# Side-chain substitutions in a nanobody directed at a DUF1491 family protein

An arginine projects from one helix of the target, a DUF1491 family protein from Acetobacteraceae, placing a positive charge beside a strip of leucine and alanine side chains.

Target sequence: MTEARLKTGLWARALMRLVQGQGHGAMLLKKGDEDAGALLIVLTDRQNQLVVLRVAALGQGWERLPMDDASALDAYLERQKRYDPDLWILEFTVHDVAEPIETILPGRMA

Starting nanobody (VHH) sequence: EVQLLESGGGLVQPGGSLRLSCAASGFTADYNIMSWVRQAPGKGPEWVSGILWDGSGIYYARSVEGRFTISRDNSKNTLYLQMNSLRAEDTAVYYCAKLDITDDDGDVDASLHRGQGTLVTVSS

Backbone model:
Amino acid sequence: MTEARLKTGLWARALMRLVQGQGHGAMLLKKGDEDAGALLIVLTDRQNQLVVLRVAALGQGWERLPMDDASALDAYLERQKRYDPDLWILEFTVHDVAEPIETILPGRMA
Amino acid sequence: EVQLLESGGGLVQPGGSLRLSCAASGFTADYNIMSWVRQAPGKGPEWVSGILWDGSGIYYARSVEGRFTISRDNSKNTLYLQMNSLRAEDTAVYYCAKLDITDDDGDVDASLHRGQGTLVTVSS
Repeated sequence: MTEARLKTGLWARALMRLVQGQGHGAMLLKKGDEDAGALLIVLTDRQNQLVVLRVAALGQGWERLPMDDASALDAYLERQKRYDPDLWILEFTVHDVAEPIETILPGRMA
Repeated sequence: EVQLLESGGGLVQPGGSLRLSCAASGFTADYNIMSWVRQAPGKGPEWVSGILWDGSGIYYARSVEGRFTISRDNSKNTLYLQMNSLRAEDTAVYYCAKLDITDDDGDVDASLHRGQGTLVTVSS
């Protein structure tokens, strides 16, 4: 028996719409596996601060990984894409990455 | 418009039990996720439990697993939380939350709703 899960494609698109509803930008950087792909979120702001959100180890929210600059982010994302070709990557452009947008983002129900 | 109304909170001694209800009305998408979120005084919101639209996917925060049971009755549009073995740290306002997701041939929309909350106090 397989428990029902929210398919990643629907989850990713729902997150983008929630963020857009808050007045922030949302863009799909990489489409992954529609059914069971993992998801990463890149946060950026007008000061070019960069944070990656990833699902926390216990599946109950988001873990922040700050990035020093665009080169570090690019290297990180390229490694993640090489390791997991099924990965989804979203980019949210917010006013200030210090504000924890992840408080309104439902995590993957695992 | 979507409305969520929580009930069942109250004062209970440690080790006691309460059952919370959340009556939902208004639009409900085919993909809807209902959950309980709690907020203790002076603290940020903490997700407690969630349940998928058909009742098959059920999830708990580690802090409540084994003590709390989430369920839903879709014929009544009602979400429940059975809370057993209550502890002082469970004291909080408990909110019902509903995420509605629609998918119209790839045209996805989402909305998140939260009720007004019901207070649970666990004290000797």

Residues are numbered sequentially along each chain, not by an antibody scheme, and the target's arginine is Arg17. Every structure and effect on binding described here is computed by a predictive model rather than measured. Each step makes substitutions in the parent, the best binder design up to that point.

## 1. Ser111→Thr

Ser111, in the binder's CDR3 loop, only grazes the target's Leu18. With Ser111→Thr, the binder is predicted to grip the target less well, and the parent stands. The variant cannot be placed reliably, so contacts do not explain the cost of the added methyl group.

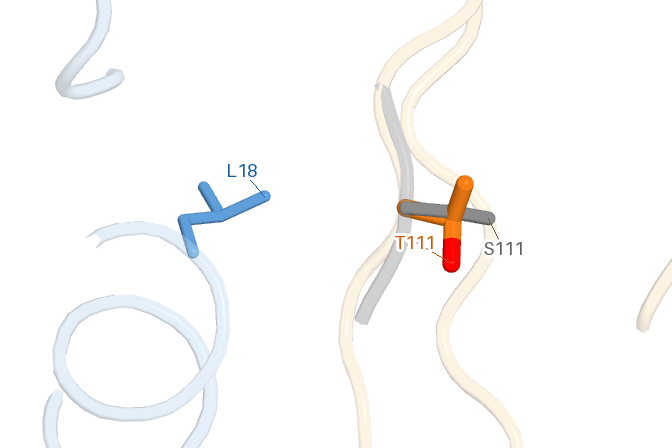
Ser111→Thr beside target Leu18, with the old side chain gray, the new one orange and the target blue. Here and below, any dashes link polar atoms that lie close in one sampled model; the text goes by what most predictions agree on, which may be fewer bonds.

## 2. Asp103→Gln

Asp103 of CDR3 rests against the target's Leu10. The computed verdict on Asp103→Gln is a severely impaired binder, and aspartate stays. No dependable complex emerges. The short, charged side chain may help shape the loop, since its contact with leucine hardly accounts for so large an effect.

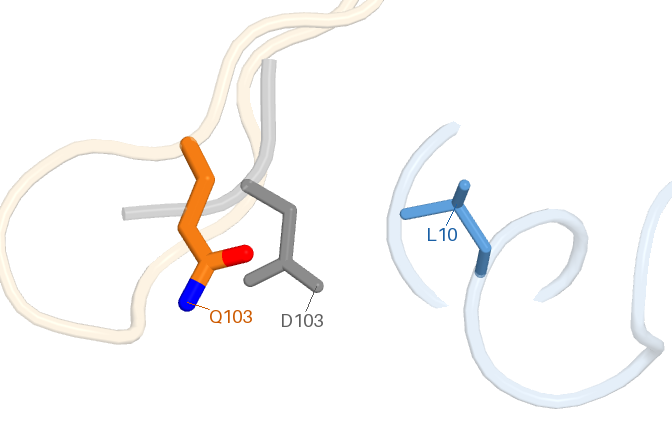
Asp103→Gln, overlaid on the parent's pose, near target Leu10.

## 3. Ile101→Val and Val108→Asp

In CDR3, Ile101 lies against the target's Leu6, Leu10 and Ala14, while Val108 meets target Leu10 and Arg13 and forms a backbone hydrogen bond to Arg17. Were the binder to take on both substitutions, the expected result would be weaker binding, so neither is kept. The variant's position is uncertain. Both changes remove nonpolar surface from the helix contact, a plausible cause that cannot be apportioned between them here.

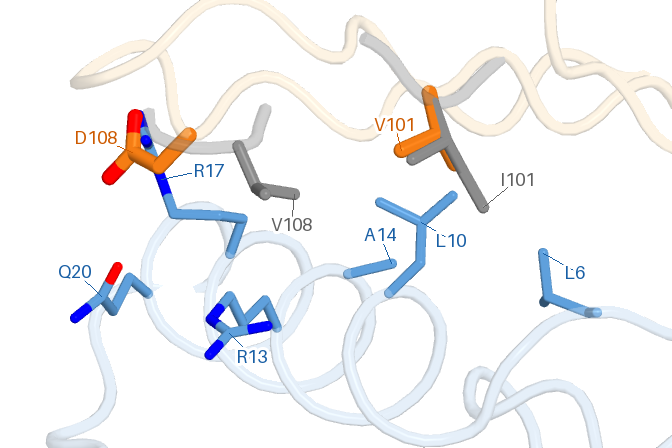
Ile101→Val and Val108→Asp, overlaid on the parent's pose, with target Leu6, Leu10, Arg13, Ala14 and Arg17.

## 4. Ile101→Tyr

Tyrosine replaces the CDR3 isoleucine that sits among the target's Leu6, Leu10 and Ala14. Predicted binding strength is far lower than for the parent, which is retained. The model finds no convincing arrangement, perhaps because a rigid ring with a polar tip fits poorly where a compact aliphatic group lay.

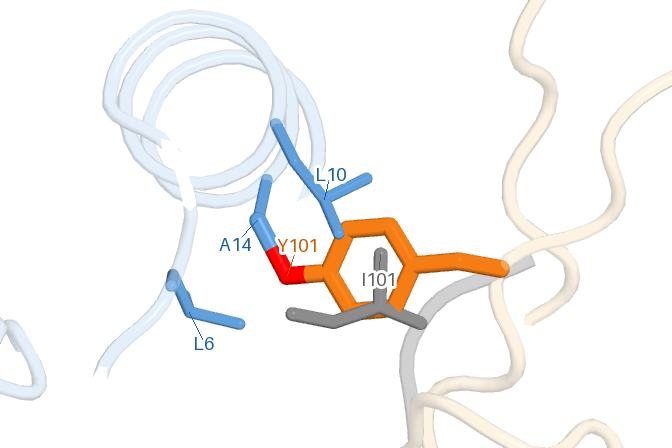
Ile101→Tyr with target Leu6, Leu10 and Ala14.

## 5. Ala110→Phe

The methyl group of CDR3's Ala110 touches the target's Ala14 and Leu18. With Ala110→Phe, the modelled grip is much worse, and alanine remains. There is no trustworthy structure to inspect, but the loop probably runs too close to the helix to admit a benzyl group, however well that group matches the nonpolar surface.

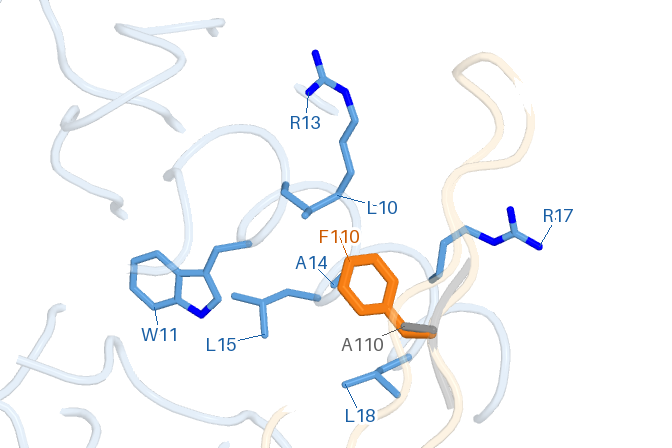
Ala110→Phe, overlaid on the parent's pose, among target residues including Trp11, Ala14, Arg17 and Leu18.

## 6. Asn32→Pro and Asp109→Glu

Asn32 of CDR1 has no lasting contact with the target, whereas Asp109 of CDR3 forms a salt bridge with target Arg17. The predicted verdict on the pair is an improved binder, which becomes the parent.

Pro32 also stays clear of the target, and Glu109 merely brushes Arg17, so the salt bridge appears dispensable. Elsewhere, the binder's Ile33, Trp47 and Arg62 gain contacts with the target's Leu6, Gly107 and Leu58, respectively. Proline restricts backbone rotation and may steady CDR1, although this step cannot separate its effect from that of the longer acid.

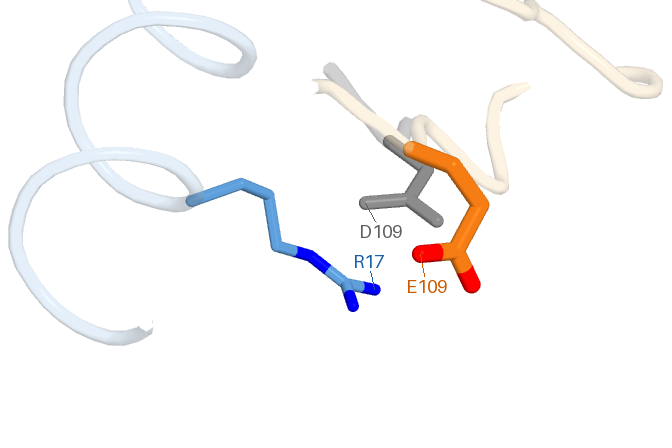
Asp109→Glu beside target Arg17.

## 7. Gly57→Lys and Val108→Glu

Gly57 of CDR2 lies just within reach of the target's Ala4. The binder's Val108 now covers target Leu10, Arg13 and Ala14 and keeps its backbone bond to Arg17. Were both substitutions adopted, a large loss of binding would be expected, and the parent is unchanged. The complex is poorly defined. Charge on the nonpolar helix face, crowding at the former glycine, or both could be responsible.

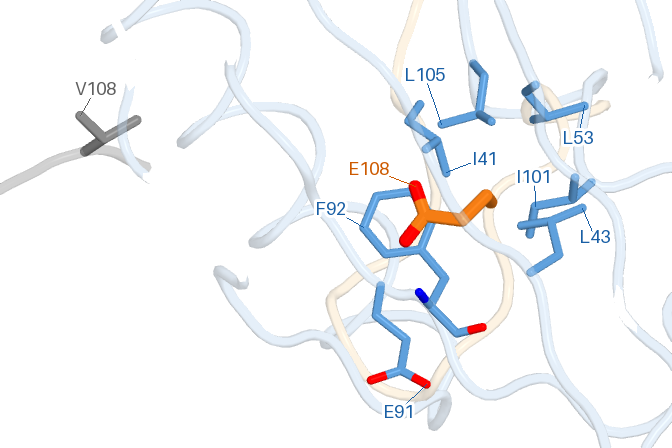
Val108→Glu, overlaid on the parent's pose, with target residues including Ile41, Leu43, Leu53, Glu91 and Phe92.

## 8. Ile101→Phe

In this parent, the binder's Ile101 contacts the target's Leu10 and Ala14. Computed binding strength for Ile101→Phe falls far below the parent's, so isoleucine is kept. No reliable placement is found. Phenylalanine lacks tyrosine's hydroxyl yet also fares badly, which points to the ring's bulk or shape as the shared difficulty.

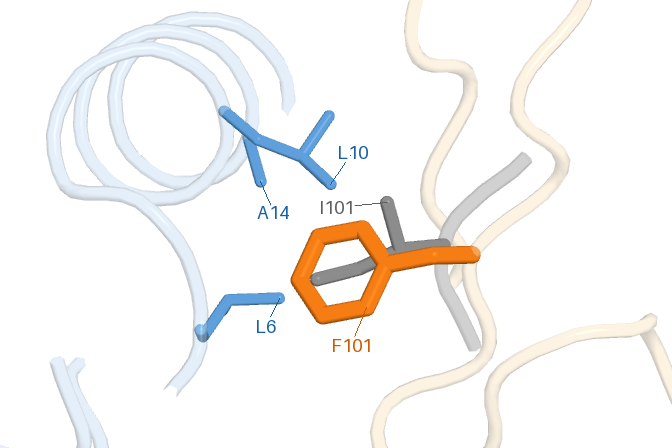
Ile101→Phe, overlaid on the parent's pose, with target Leu6, Leu10 and Ala14.

## 9. Val108→Asp

This substitution is now made alone, at the CDR3 valine lying over the target's Leu10, Arg13 and Ala14. With Val108→Asp, the binder is predicted to hold the target far less well, and valine stays. The model settles on no clear complex. An acid might seem a natural partner for the target's Arg13 and Arg17, but this position apparently needs nonpolar contact, and stripping water from a carboxylate is costly.

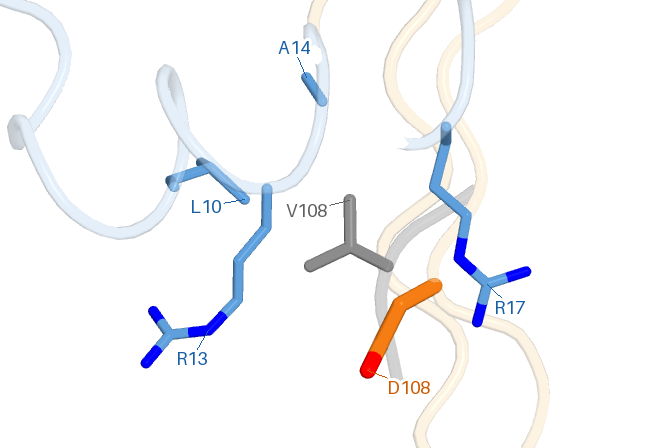
Val108→Asp, overlaid on the parent's pose, with target Leu10, Arg13, Ala14 and Arg17.

## 10. Asp54→Arg

Asp54 of CDR2 makes no persistent target contact, and arginine reverses its charge. The computed verdict is a greatly improved binder, which is carried forward as the parent.

Arg54 has no steady partner on the target either, but the surrounding interface changes. The binder's Tyr31 and Leu52 take over contact with target Leu6 from its Ile33 and Trp53. Its Ser56 gains a hydrogen bond, backbone to backbone, with target Glu3, while its Trp47 leaves target Gly107. The benefit therefore seems indirect, perhaps arising from a resettled CDR2 or from reduced repulsion near the acidic Glu3.

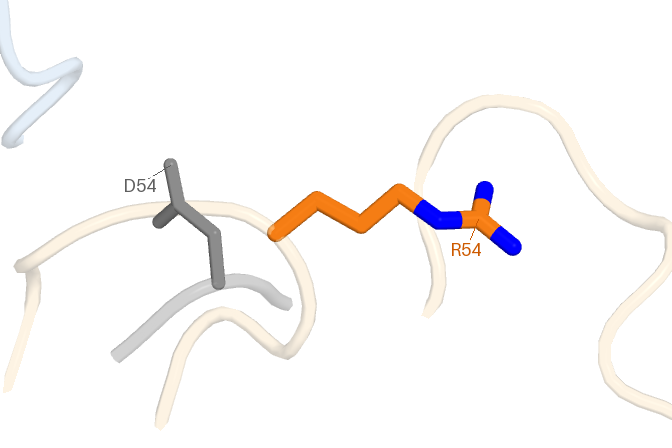
Asp54→Arg, with no target residue near enough to be drawn.

## 11. Gly57→Tyr and Asp103→Tyr

The binder's Gly57 skims the target's Glu3 and Ala4, and its Asp103 leans on target Leu10. Were it to accept both tyrosines, the predicted result would be much weaker binding, so both are discarded.

Tyr57 reaches target Arg5 and Tyr103 still meets Leu10, but the binder shifts. Its Ser56 and Tyr59 lose their hydrogen bonds to the target backbone at Glu3 and Ala4. Added bulk plausibly displaces CDR2, although neither ring is tested alone.

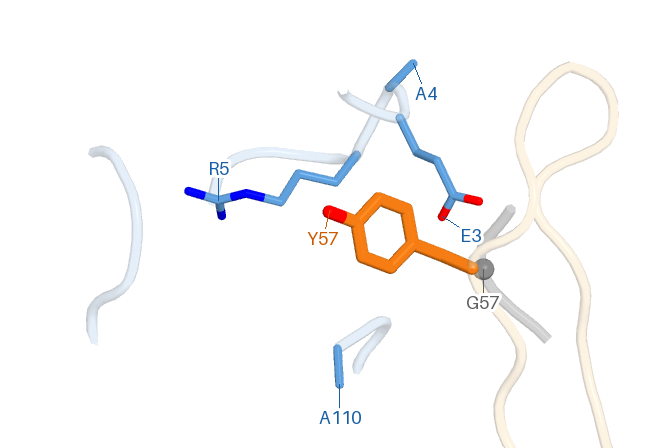
Gly57→Tyr with target Glu3, Ala4, Arg5 and Ala110.

## 12. Val108→Asp and Leu112→Trp

Within CDR3, Val108 sits on the target's Leu10, Arg13 and Ala14, and Leu112 touches target Ile104. Modelled binding strength for the double variant is far lower than for the parent, which stands. Its geometry is unresolved. Aspartate alone is very damaging in step 9, so little can be inferred about the tryptophan.

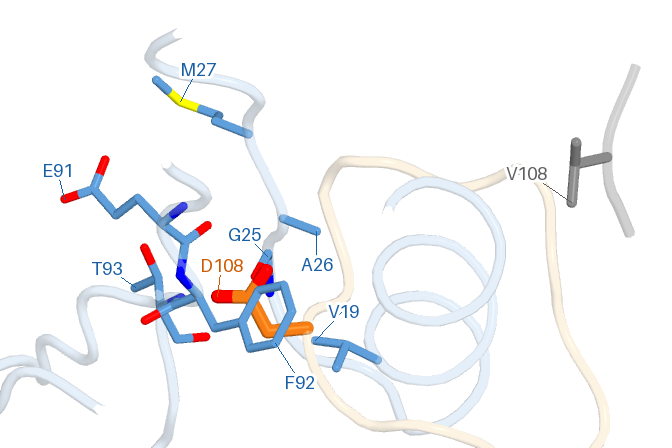
Val108→Asp, overlaid on the parent's pose, with target residues including Val19, Met27, Glu91 and Phe92.

## 13. Ile33→Val and Leu99→Asp

Ile33 of CDR1 contacts the target's Met109, and Leu99 of CDR3 nestles against target Trp11 and Leu18. With both substitutions, the predicted grip is much poorer, and neither is retained. No credible binding mode appears. Placing a charge against tryptophan and leucine is chemically the harsher change, but the shortening of residue 33 may also contribute.

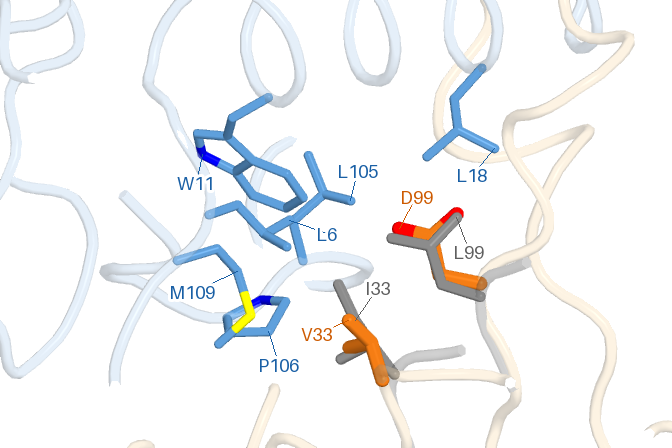
Ile33→Val and Leu99→Asp, overlaid on the parent's pose, with target residues including Trp11, Leu18 and Met109.

## 14. Ser56→His and Ile101→Met

Ser56 of CDR2 bonds through its backbone to target Glu3, and Ile101 of CDR3 now meets the target's Leu10, Trp11 and Ala14. The modelled verdict is a greatly impaired binder, leaving the parent in place.

His56 touches Glu3 without the hydrogen bond, while Met101 keeps Ala14 but exchanges Leu10 and Trp11 for target Leu6. The binder's Leu52, Tyr59 and Leu99 also lose their respective links to target Leu6, Ala4 and Trp11. Both loops seem to fit less closely, and either substitution could be the cause.

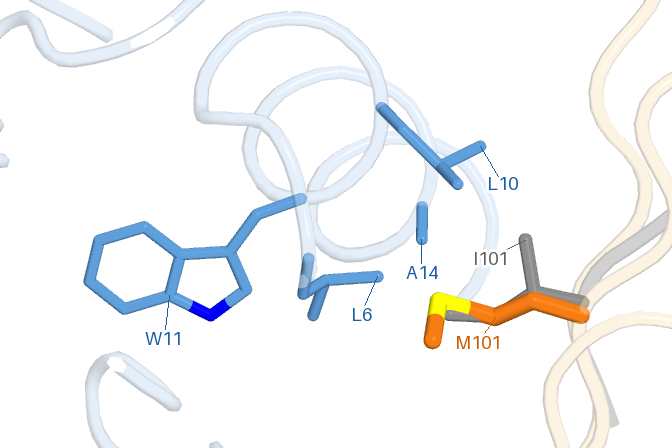
Ile101→Met with target Leu6, Leu10, Trp11 and Ala14.

## 15. Tyr31→Ala and Leu52→Asn

Tyr31 of CDR1 covers the target's Leu6 and Leu10, and Leu52 of CDR2 lies against target Arg5 and Leu6. Were both replaced in this way, a large loss of binding would be expected, so the parent keeps them. The variant has no well-defined position. Together, removing a ring and introducing a polar amide probably strip Leu6 of its nonpolar cover.

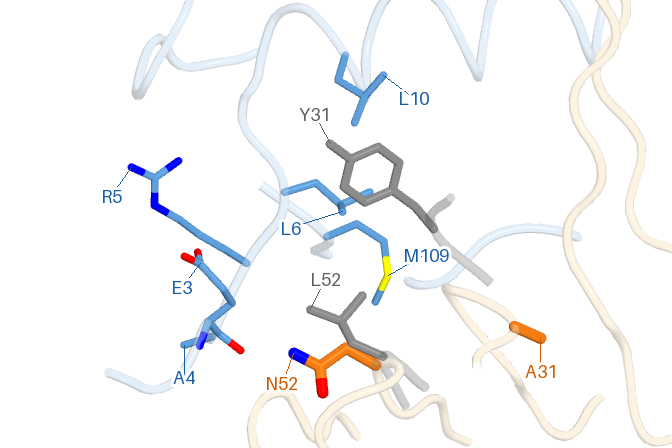
Tyr31→Ala and Leu52→Asn, overlaid on the parent's pose, with target residues including Arg5, Leu6 and Leu10.

## 16. Pro32→Asn

This substitution restores the original CDR1 residue in place of a proline that has no steady target contact. Predicted binding strength is lower than for the parent, and proline stays.

Asn32 likewise makes no lasting contact, but the binder's Ile33 regains target Leu6 and its Ile101 loses target Trp11. The reversal isolates a contribution from proline in this parent, probably exerted through loop shape.

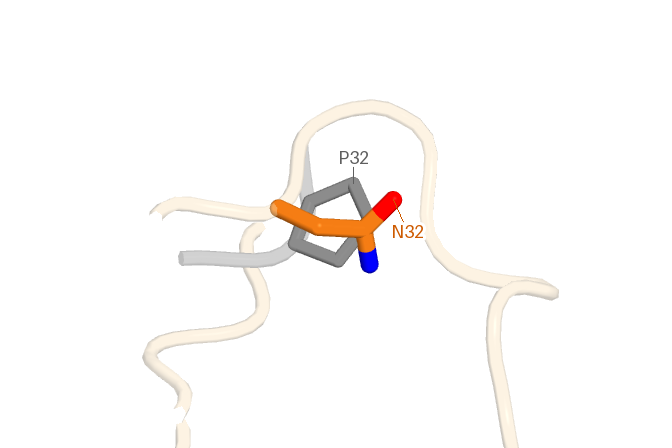
Pro32→Asn, with no target residue within drawing distance.

## 17. Val108→Met

A longer, unbranched side chain replaces the CDR3 valine that contacts the target's Leu10, Arg13 and Ala14. With Val108→Met, the binder is predicted to grip far worse, and valine is retained.

Met108 preserves the contacts with Leu10 and Arg13 and the backbone bond to target Arg17, but it leaves Ala14 and lies against Arg17 instead. Taken with the acidic variants, this suggests that the position needs a compact shape as well as nonpolar character.

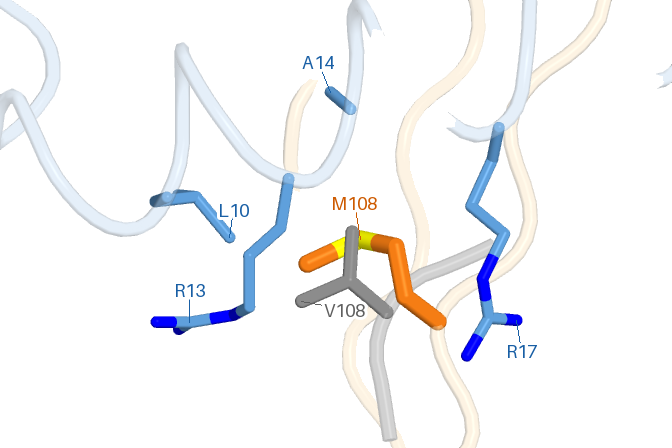
Val108→Met with target Leu10, Arg13, Ala14 and Arg17.

## What the target asks of a binder

The best design is the one made in step 10, carrying Asn32→Pro, Asp54→Arg and Asp109→Glu. It is predicted to bind far better than the starting nanobody, although its modelled interface is only moderately certain.

Final sequence: EVQLLESGGGLVQPGGSLRLSCAASGFTADYPIMSWVRQAPGKGPEWVSGILWRGSGIYYARSVEGRFTISRDNSKNTLYLQMNSLRAEDTAVYYCAKLDITDDDGDVEASLHRGQGTLVTVSS

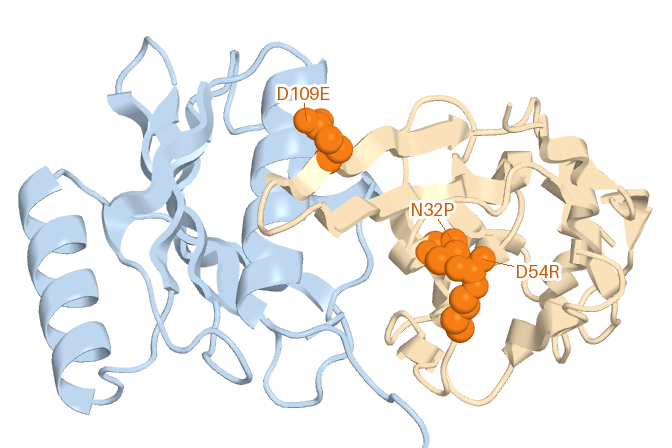
The final complex, with the target pale blue, the binder pale orange and the side chains that differ from the start as orange spheres.

The predictions favor a closely fitted, aliphatic CDR3 against the target helix from Leu10 to Leu18: leucine at binder position 99, compact branched residues at 101 and 108, and a small one at 110. They also prefer Asp103 to glutamine and Ser111 to threonine, for less clear reasons. The target's Arg17 is held by a backbone hydrogen bond from Val108, with no apparent need for a salt bridge.

At the target's N-terminal loop, the favored binder covers Leu6 with its own Tyr31 and Leu52 and bonds to the backbone through its Ser56 and Tyr59. Its Ile33, Trp47 and Leu112 add nonpolar contact with the target's C-terminal region, although none is tested alone. Proline at 32 and arginine at 54 are favored without steadily touching the target.

The predictions argue against aromatic rings at binder positions 101 and 110, and against an acid or methionine at 108. On the weaker evidence of paired substitutions, they also discourage bulk at 57, charge at 99 and loss of nonpolar surface at 31 and 52.